# Computed Mutants of a Nanobody Against Halocyanin

The target was halocyanin from Roseobacteraceae, a member of a family of small copper proteins that carry electrons; the chain modelled may be one domain of it. The binder was a nanobody of 118 residues. Both the structures and the verdicts described here were computed, and nothing was measured at the bench. Residues are numbered sequentially along each chain shown, not by an antibody scheme.

Target sequence: MRPMTGALLAAITLLGACGLTGPANTAAPRAADDAIVEMTNDLQFAPAVLTISAGSTVAFSNGSLLDHTVHGNPVAAAHPQDVALPEGAAPFQARVPAGQIYRHAFNTPGTYRYYCDPHHGLGMKGTIIVTAR

Starting nanobody sequence: QVQLQESGGGLVQAGGSLRLSCAASGTIIRVNTMGWYRQAPGKERELVAGIDTSGRATYADSVKSRFTISRDNAKNTVYLQMNSLKPEDTAVYYCAAVPTLRGIRLYWGQGTQVTVSS

Structure prediction before any mutation:
């Protein structure tokens, strides 16, 4: 018997993040984390490609001593070719200081591409594939 | 709570060397990245070097090739070998550790003074 793929819950403050996960997330109480993306000391999102079902919450956990960002906002991107959102998906963007977590719910099916602002030139990019329920 | 115990700071002439050590102890011993920040008077604290459990290290550009970070995972201890020290390396050096993936509050040492005389 395999345990369900419910993400481990991390009770982590998003210090310095504007509105914690962005002001658009005023809905019902936060669900438990369904997946984790580690932001690493060697400048990676791990896993670099993550597949989840629609409605999943991803915890971007900074396990490094470096500040990282998660930039999935095409309008504000300095490198727009490395950002992609499905039609109708909410943009997401956060600073994640060393040791902190940023959580974002991915509700719209499709492929999301994002990057870390200060480490973009060093290849710090990620992809989340969201499948329909 | 994890405690970080630093040692190895002091006064040294420019061009000299120092070796800092930091041991993590406590009831919860699993830490991820360990490393060193420094803060000089009037400046913001900056990352000097960090090393993860796999031995992958990063360095500030200003210390590359002169400083070497290493780690003994069995002892939860990180070391910073500082060679070719310059007056601009003068700072309080703080050990820092990141808890395992699900614990994200950083652990901090008390700081150790490094003074490099010109």
């Amino acid at each position: 018997m395999r345990p369900m793929t419910g993400a481990l819950l991390a009770a982590i403050t998003l210090l310095g993040a504007c509105g914690l996960t962005g002001p658009a997330n005023t809905a019902a109480p936060r669900a438990a984390d369904d997946a984790i993306v580690e932001m690493t000391n060697d400048l990676q999102f791990a896993p670099a490609v993550l597949t989840i079902s629609a409605g999943s919450t991803v915890a971007f956990s900074n396990g490094s001593l470096l500040d990282h960002t998660v930039h999935g906002n095409p309008v504000a991107a300095a490198h727009p070719q490395d950002v992609a959102l499905p039609e109708g998906a909410a943009p997401f963007q956060a600073r994640v200081p060393a040791g902190q977590i940023y959580r974002h719910a991915f509700n719209t099916p499709g492929t999301y591409r994002y990057y870390c602002d200060p480490h973009h030139g060093l290849g710090m990019k990620g992809t989340i594939i969201v499948t329909a329920r | 709570q994890v405690q970080l115990q630093e040692s190895g700071g002091g006064l040294v002439q420019a061009g000299g060397s120092l070796r800092l050590s930091c041991a993590a102890s406590g009831t919860i011993i699993r830490v991820n990245t360990m490393g060193w920040y420094r803060q000089a008077p009037g400046k913001e604290r900056e990352l000097v070097a960090g090393i993860d459990t796999s031995g992958r290290a990063t360095y500030a550009d200003s210390v590359k090739s002169r400083f070497t970070i290493s780690r003994d995972n069995a002892k939860n201890t990180v070391y910073l070998q500082m060679n070719s020290l310059k007056p601009e390396d003068t700072a309080v050096y703080y050990c820092a550790a990141v808890p395992t993936l699900r614990g994200i509050r950083l652990y901090w040492g008390q700081g150790t003074q490094v003074t490099v005389s010109s």

In its modelled pose, the starting design sat on a patch of the target built from the loop residues N41, D42, G63, S64, L65 and L66, with A98 and I36 nearby. From CDR1, the binder's N32 and T33 hydrogen-bonded to the backbone of target G63, and T33 also lay against target N41, S64 and L65. The framework residues Y37 and L47 covered target L65, and L47 reached target L66. In CDR2, the binder's R56 formed a salt bridge with target D42, T58 hydrogen-bonded to target N41, and D52 lay uncomfortably near D42, since both are acidic. In CDR3, V98 rested on target G63, S64 and L65, L106 met target A98, and R102 paired with target D33 while touching I36. Each mutant below was built from the best design so far.

**Mutant 1.** This mutant carried R to K at position 56 in CDR2 and L to Q at position 106 in CDR3. The predicted effect was negative, and the starting design was kept. R56 had held target D42 through a salt bridge, and L106 had rested against target A98. The model could not place the mutant reliably, so its new contacts cannot be read. Glutamine is more polar than leucine and may have suited A98 less well, but the two mutations were not separated.

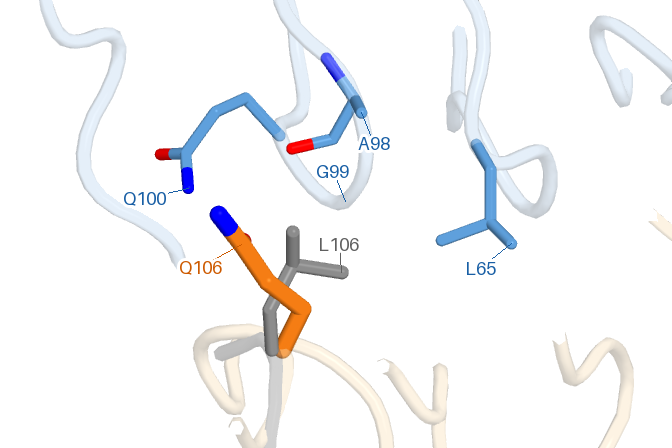
Close-up of L106Q in the binder, laid onto the earlier design's pose, near target residues L65, A98, G99 and Q100; the old side chain is gray, the new one orange and the target's residues blue. Only one of the repeated predictions is pictured each time, with dashes for its possible hydrogen bonds; the text follows the consensus of the predictions, so the two can differ.

**Mutant 2.** Here the only mutation was R to G at position 102, in CDR3. It was disfavored by the calculation, and the starting design remained the best. The binder's R102 had formed a salt bridge with target D33 and lain against target I36. Glycine has no side chain to do either job, and the loss of the positive charge probably mattered. The mutant's own pose was too uncertain to show what replaced those contacts.

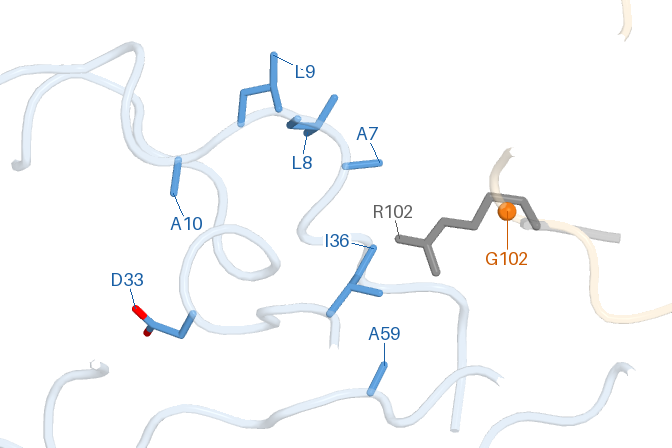
Close-up of R102G in the binder, with target residues including D33, I36 and A59.

**Mutant 3.** A single mutation, T to K at position 33 in CDR1, was tested next. The predicted effect was strongly negative, and the mutant was dropped. T33 had hydrogen-bonded to the backbone of target G63 and nestled against target N41, S64 and L65. Lysine is much longer and carries a charge, so it may not have fitted where a small, neutral side chain had been. No dependable pose came out of the model.

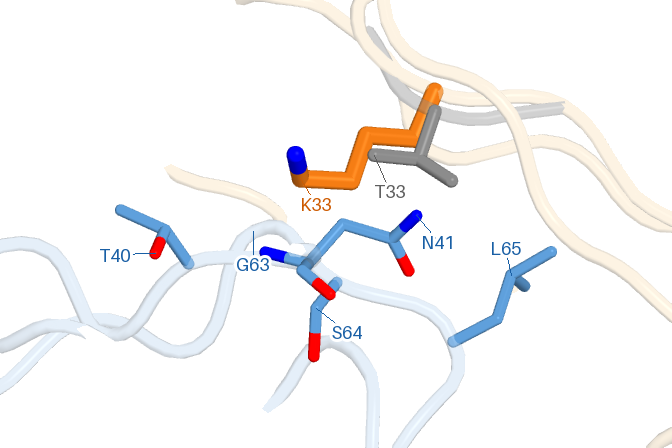
Close-up of T33K in the binder, laid onto the earlier design's pose, near target residues N41, G63, S64 and L65.

**Mutant 4.** Two CDR1 mutations came together: I to G at position 28 and T to S at position 33. The predicted effect was positive, and this mutant became the best design so far. Position 28 had no steady contact with the target before or after. S33 kept the hydrogen bond to the backbone of target G63 and the contact with S64 and L65, and it added a hydrogen bond to N41 and a backbone-to-backbone one with G63. Elsewhere, the binder's R56 gained a salt bridge with target E38, while N32 lost its hydrogen bond to G63 and G50 lost its backbone hydrogen bond to N41. Serine is smaller than threonine but keeps the hydroxyl, which may have helped, though the share owed to I28G is unknown.

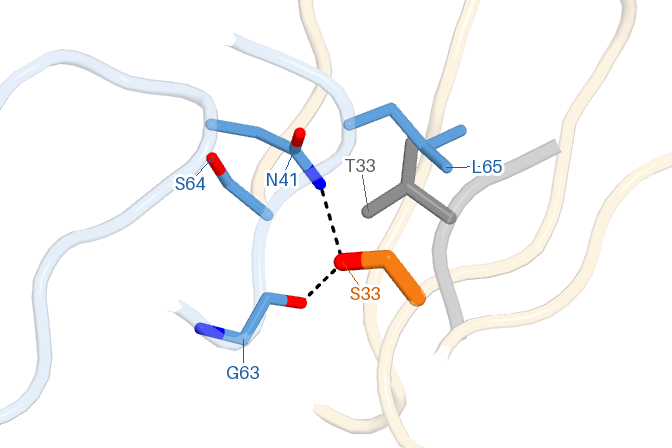
Close-up of T33S in the binder, with target residues N41, G63, S64 and L65.

**Mutant 5.** This mutant combined I to M at position 51, A to W at position 96, V to N at position 98 and R to D at position 105. It was heavily disfavored by the calculation, and mutant 4 stayed in place. V98 had made the firmest contact of the four, against target G63 and L65. I51 lay lightly near target N41, A96 near L65 and R105 near Q100. The set changed size, polarity and charge all at once, any of which could have hurt. The model gave no trustworthy pose with which to choose among them.

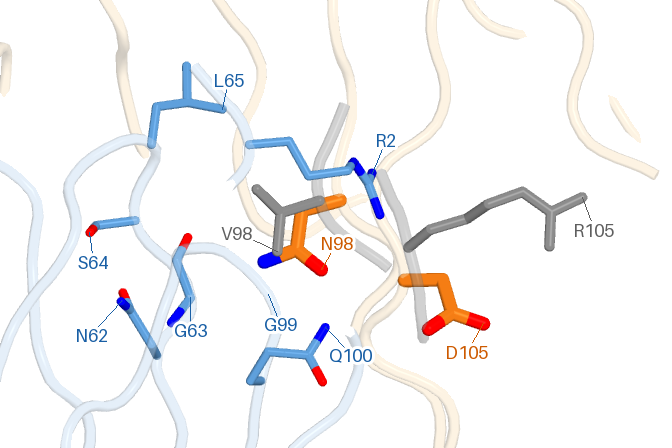
Close-up of V98N and R105D in the binder, laid onto the earlier design's pose, near target residues including G63, L65, G99 and Q100.

**Mutant 6.** R to K at position 56 was now tried alone. The predicted effect was strongly negative, and the mutation was not carried forward. In the best design so far, the binder's R56 bridged to target E38, touched T40 and D42, and used its backbone to hydrogen-bond to N41. Lysine is also positively charged, so loss of charge cannot be the reason. With no settled pose for the mutant, the contacts leave the size of the drop unexplained.

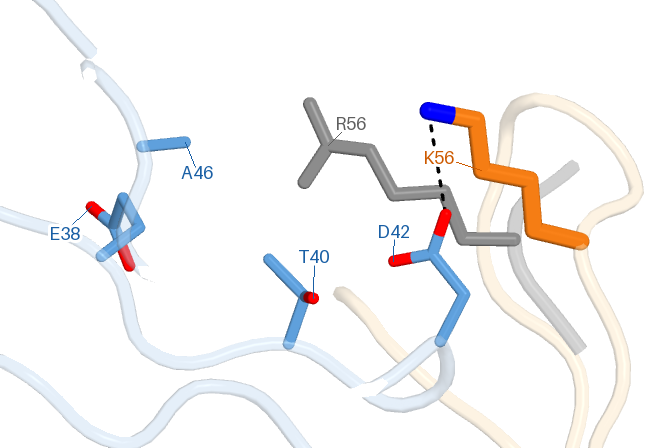
Close-up of R56K in the binder, with target residues E38, T40, D42 and A46.

**Mutant 7.** The mutations were G to I at position 35, in CDR1, and V to L at position 98, in CDR3. The calculation disfavored the pair by a wide margin, and the best design so far did not change. G35 had only grazed target L65, while V98 had lain against target G63 and L65. Both replacements are larger than the residues they displaced, and the added bulk may have been hard to accommodate. The model did not settle on a pose, and neither mutation was tested alone.

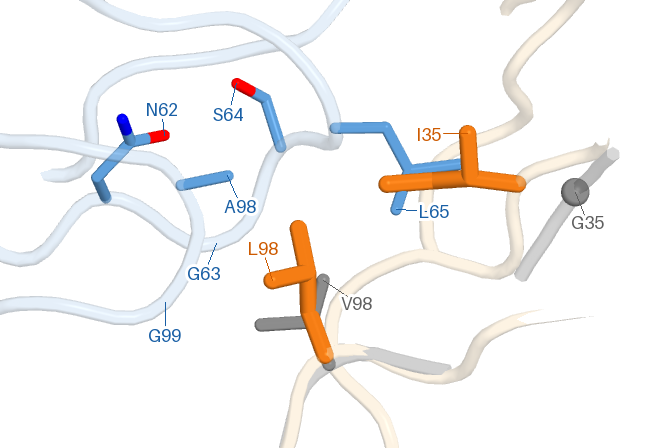
Close-up of V98L and G35I in the binder, laid onto the earlier design's pose, near target residues including G63, S64, L65 and A98.

**Mutant 8.** Four mutations were made: G to E at position 35, I to L at position 51, T to I at position 58 and L to I at position 101. The predicted effect was again strongly negative, and the mutant was set aside. The binder's T58 had touched target N41 and L66, and L101 had rested on target I36. G35 and I51 had only light contact, with L65 and N41 respectively. Glutamate would bring a charge close to the greasy L65, a plausible cost, but the blame cannot be divided among the four. The computed placement was unreliable.

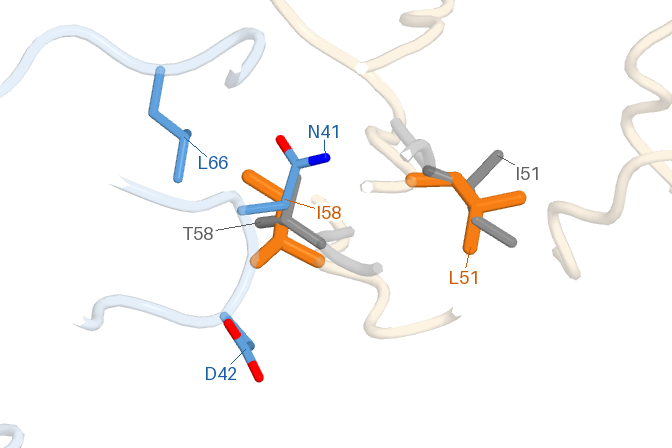
Close-up of T58I and I51L in the binder, laid onto the earlier design's pose, near target residues N41, D42 and L66.

**Mutant 9.** M to R at position 34, in CDR1, was the sole mutation. It was strongly disfavored by the calculation, and mutant 4 held its position. M34 had made only a light contact with target L65. Arginine puts a positive charge beside that hydrophobic residue, which is a likely reason for the fall. The model offered no pose firm enough to check this.

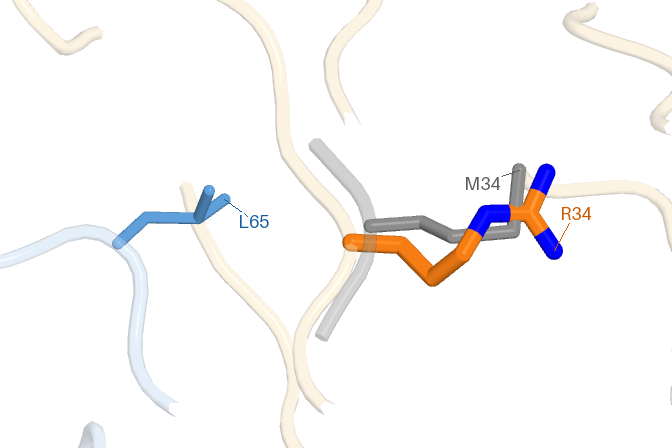
Close-up of M34R in the binder, laid onto the earlier design's pose, near target residue L65.

**Mutant 10.** This mutant joined S to Y at position 33, I to P at position 51, L to I at position 101 and G to S at position 103. The predicted effect was negative by a large margin, so nothing was carried forward. S33 had been the busiest of these residues, with hydrogen bonds to target N41 and G63 and contact with S64 and L65. L101 had lain on target I36, G103 had skimmed G99, Q100 and I101, and I51 had brushed N41. Tyrosine is far bulkier than serine and may have been a poor fit, but this set alone could not show it. The new arrangement was not resolved.

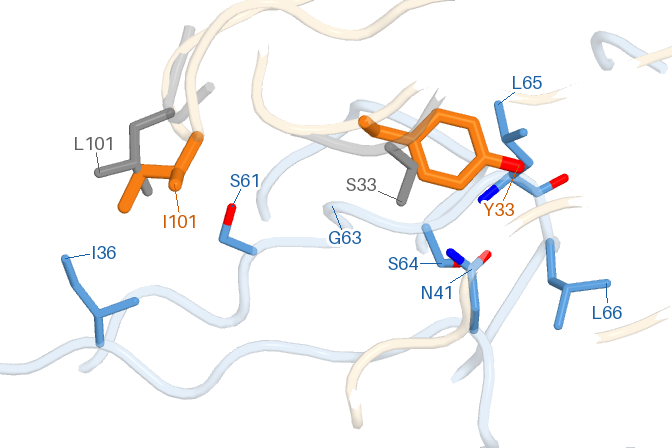
Close-up of S33Y and L101I in the binder, laid onto the earlier design's pose, near target residues including I36, N41, G63 and L65.

**Mutant 11.** D to E at position 52 was paired with A to S at position 96. The calculation marked the pair down severely, and the best design so far was retained. The binder's D52 had sat near target E38, a pairing of like charges, and A96 had lightly touched target L65. Glutamate keeps the negative charge, so it probably offered no relief from that repulsion. Why the drop was so large is not clear from the contacts, because the pose was not dependable.

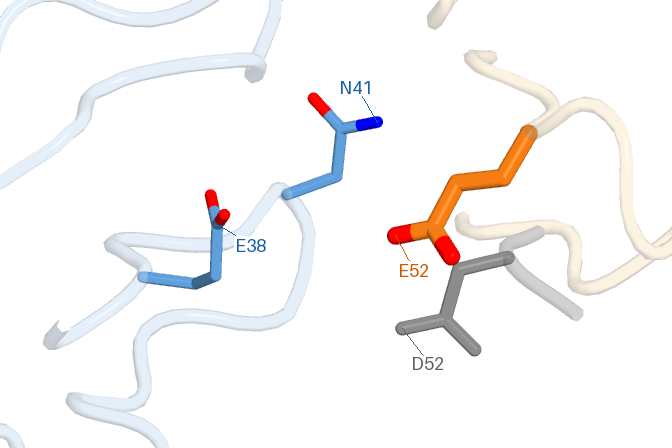
Close-up of D52E in the binder, with target residues E38 and N41.

**Mutant 12.** S to Y at position 33 was tested without companions. The predicted effect was strongly negative, and serine stayed. It had joined target N41 and G63 by hydrogen bonds and sat close against S64 and L65. Tyrosine also has a hydroxyl, so its much larger aromatic ring is the likelier problem. As before, the model found no convincing placement.

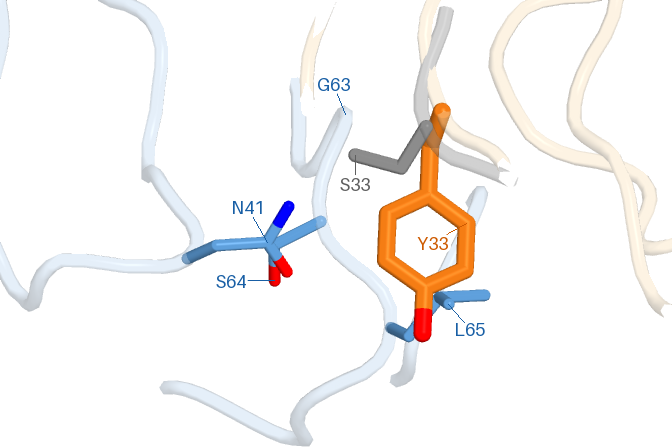
Close-up of S33Y in the binder, laid onto the earlier design's pose, near target residues N41, G63, S64 and L65.

**Mutant 13.** The mutations were S to N at position 33, V to N at position 98, L to I at position 101 and R to K at position 105. Together they were strongly disfavored by the calculation, and mutant 4 was still the best design so far. The set altered S33 at target N41 and G63, V98 at G63 and L65, and L101 at I36, plus the slight contact of R105 with Q100. Asparagine in place of valine puts a polar group against L65, which may have been unfavorable. No single mutation can be held responsible, and the pose was left undefined.

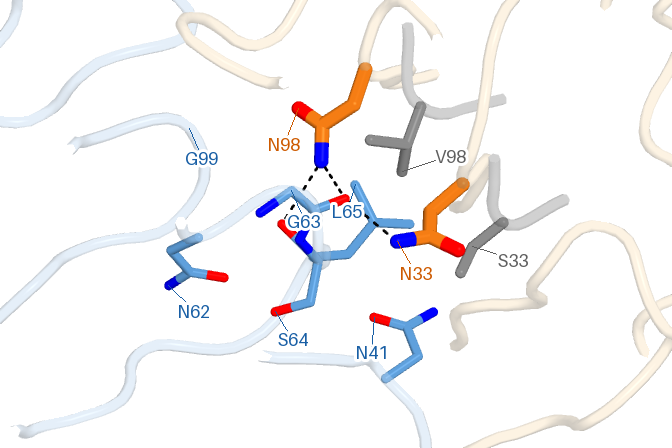
Close-up of S33N and V98N in the binder, with target residues including N41, G63, S64 and L65.

**Mutant 14.** Position 33 went from S back to T, together with L to E at position 101. The predicted effect was strongly negative, and the mutant was rejected. Threonine had been workable at position 33 in the starting design. At position 101, glutamate replaced a leucine that had rested on target I36, and a negative charge is a poor match for that hydrophobic side chain. This makes L101E a reasonable suspect, but the pair was never split, and the model gave no clear pose.

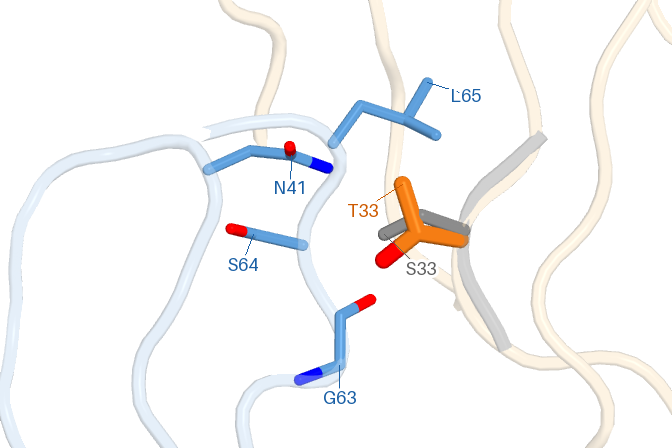
Close-up of S33T in the binder, laid onto the earlier design's pose, near target residues N41, G63, S64 and L65.

**Mutant 15.** T to L at position 100, in CDR3, was made alone. It was favored by the calculation, and the mutant became the best design so far. Neither the threonine nor the leucine had a steady contact with the target. The gain can therefore be assigned to this mutation, but the contacts do not explain it.

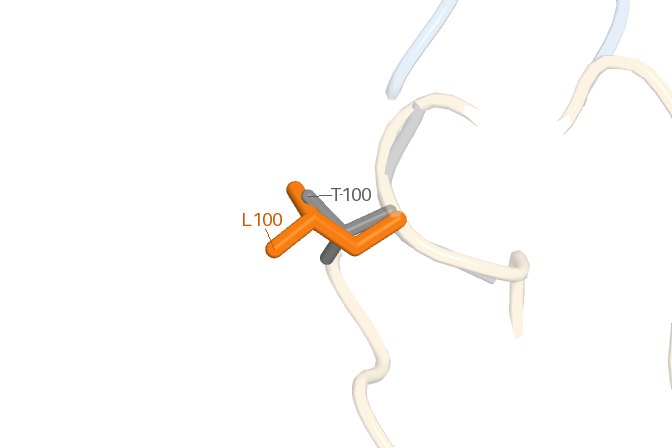
Close-up of T100L in the binder, with no target residue close enough to be drawn.

**Mutant 16.** Four mutations arrived together: M to A at position 34, G to A at position 50, R to K at position 56 and I to Q at position 104. The predicted effect was positive, and this mutant became the best design so far. The binder shifted on the target. A50 now lay firmly against target N41 and L65, which G50 had only grazed, and K56 formed a salt bridge with target D42. The backbone at position 104 kept its hydrogen bond to Q100 and gained one with the backbone of G99. V98 reached A98 and G99, and D52 was no longer crowded by E38, although N32 lost a hydrogen bond to E38. The small methyl group of A50 may have filled space at the interface, but the gain belongs to the set.

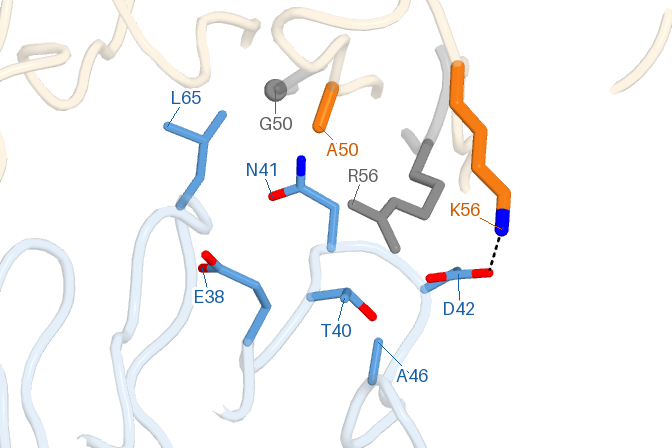
Close-up of R56K and G50A in the binder, with target residues including E38, N41, D42 and L65.

**Mutant 17.** A to T at position 50 was combined with R to T at position 105. The predicted effect was negative, and mutant 16 was kept. T50 still touched target N41 and L65, as A50 had. T105 kept light contact with A98 and Q100 but not with G99, and the binder's L106 came away from target L65. Losing that hydrophobic contact may have contributed, though which mutation caused it is unknown.

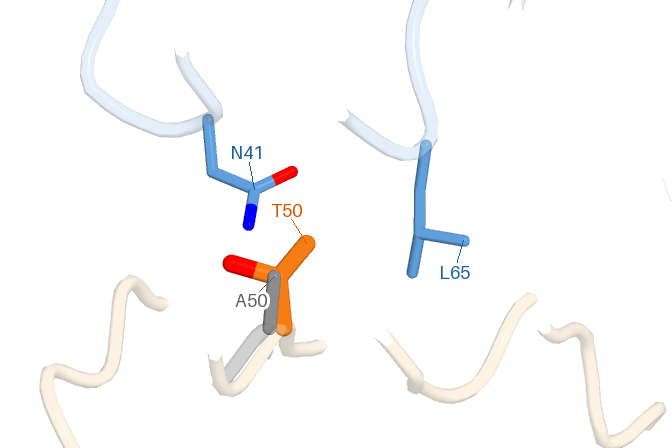
Close-up of A50T in the binder, with target residues N41 and L65.

**Mutant 18.** The last mutation was S to D at position 33. It was strongly disfavored by the calculation, and mutant 16 remained in place. The binder shifted again. D33 kept a hydrogen bond to target N41 and stayed close to G63, S64 and L65, but the hydrogen bond to the backbone of G63 was gone. The binder's N32 also lost its contact with G63, and T58 its contact with D42. An added negative charge is a plausible handicap at a site that includes the acidic E38 and D42.

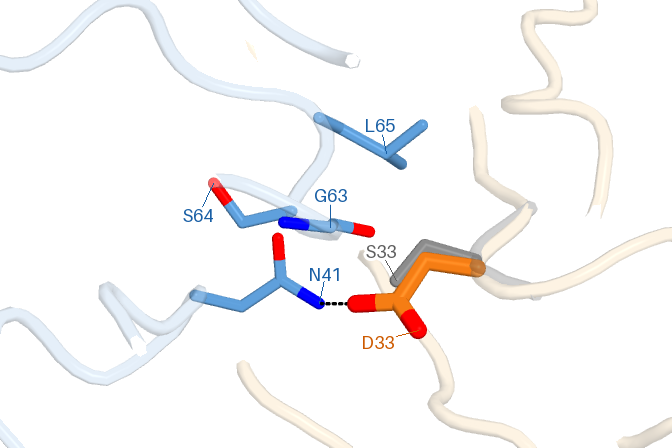
Close-up of S33D, with the old binder laid onto the new pose, near target residues N41, G63, S64 and L65.

Mutant 16 was therefore the best design overall, and it was predicted to be far better than the starting design. It combined I28G, T33S, M34A, G50A, R56K, T100L and I104Q.

Final nanobody sequence: QVQLQESGGGLVQAGGSLRLSCAASGTGIRVNSAGWYRQAPGKERELVAAIDTSGKATYADSVKSRFTISRDNAKNTVYLQMNSLKPEDTAVYYCAAVPLLRGQRLYWGQGTQVTVSS

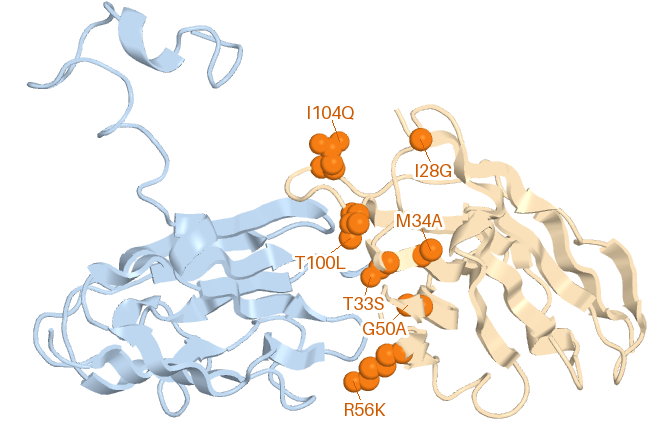
The whole final complex, with the target in pale blue, the binder in pale orange and the side chains that differ from the start shown as orange spheres.

The predictions favor a binder that grips the target's 63 to 65 loop with a small hydroxyl side chain from position 33. Serine served there in the final design, while lysine, tyrosine and aspartate each failed alone, so bulk and charge are best avoided. Around target L65, the modelled interface relied on L47, A50 and L106, with a hydrogen bond from Y37 to the loop's backbone. Alanine at position 50 was part of a favored set, and arginine at position 34 was clearly disfavored.

Positive charge suits the acidic side of the site. R102 paired with target E38 in the final model, and replacing it with glycine was unfavorable in the starting design. Position 56 needs more care: lysine failed alone but was accepted within mutant 16, where it paired with target D42, so its value appears to depend on its surroundings.

In CDR3, V98 lay against target G63, A98 and G99, and every set that replaced it was disfavored, as was every set that changed L101. Those sets always held other mutations, so keeping both residues is a cautious preference, not an isolated lesson. The backbone at positions 103 and 104 also linked to target G99 and Q100. Leucine at position 100 was favored without any visible contact, a reminder that the interface does not account for every predicted gain.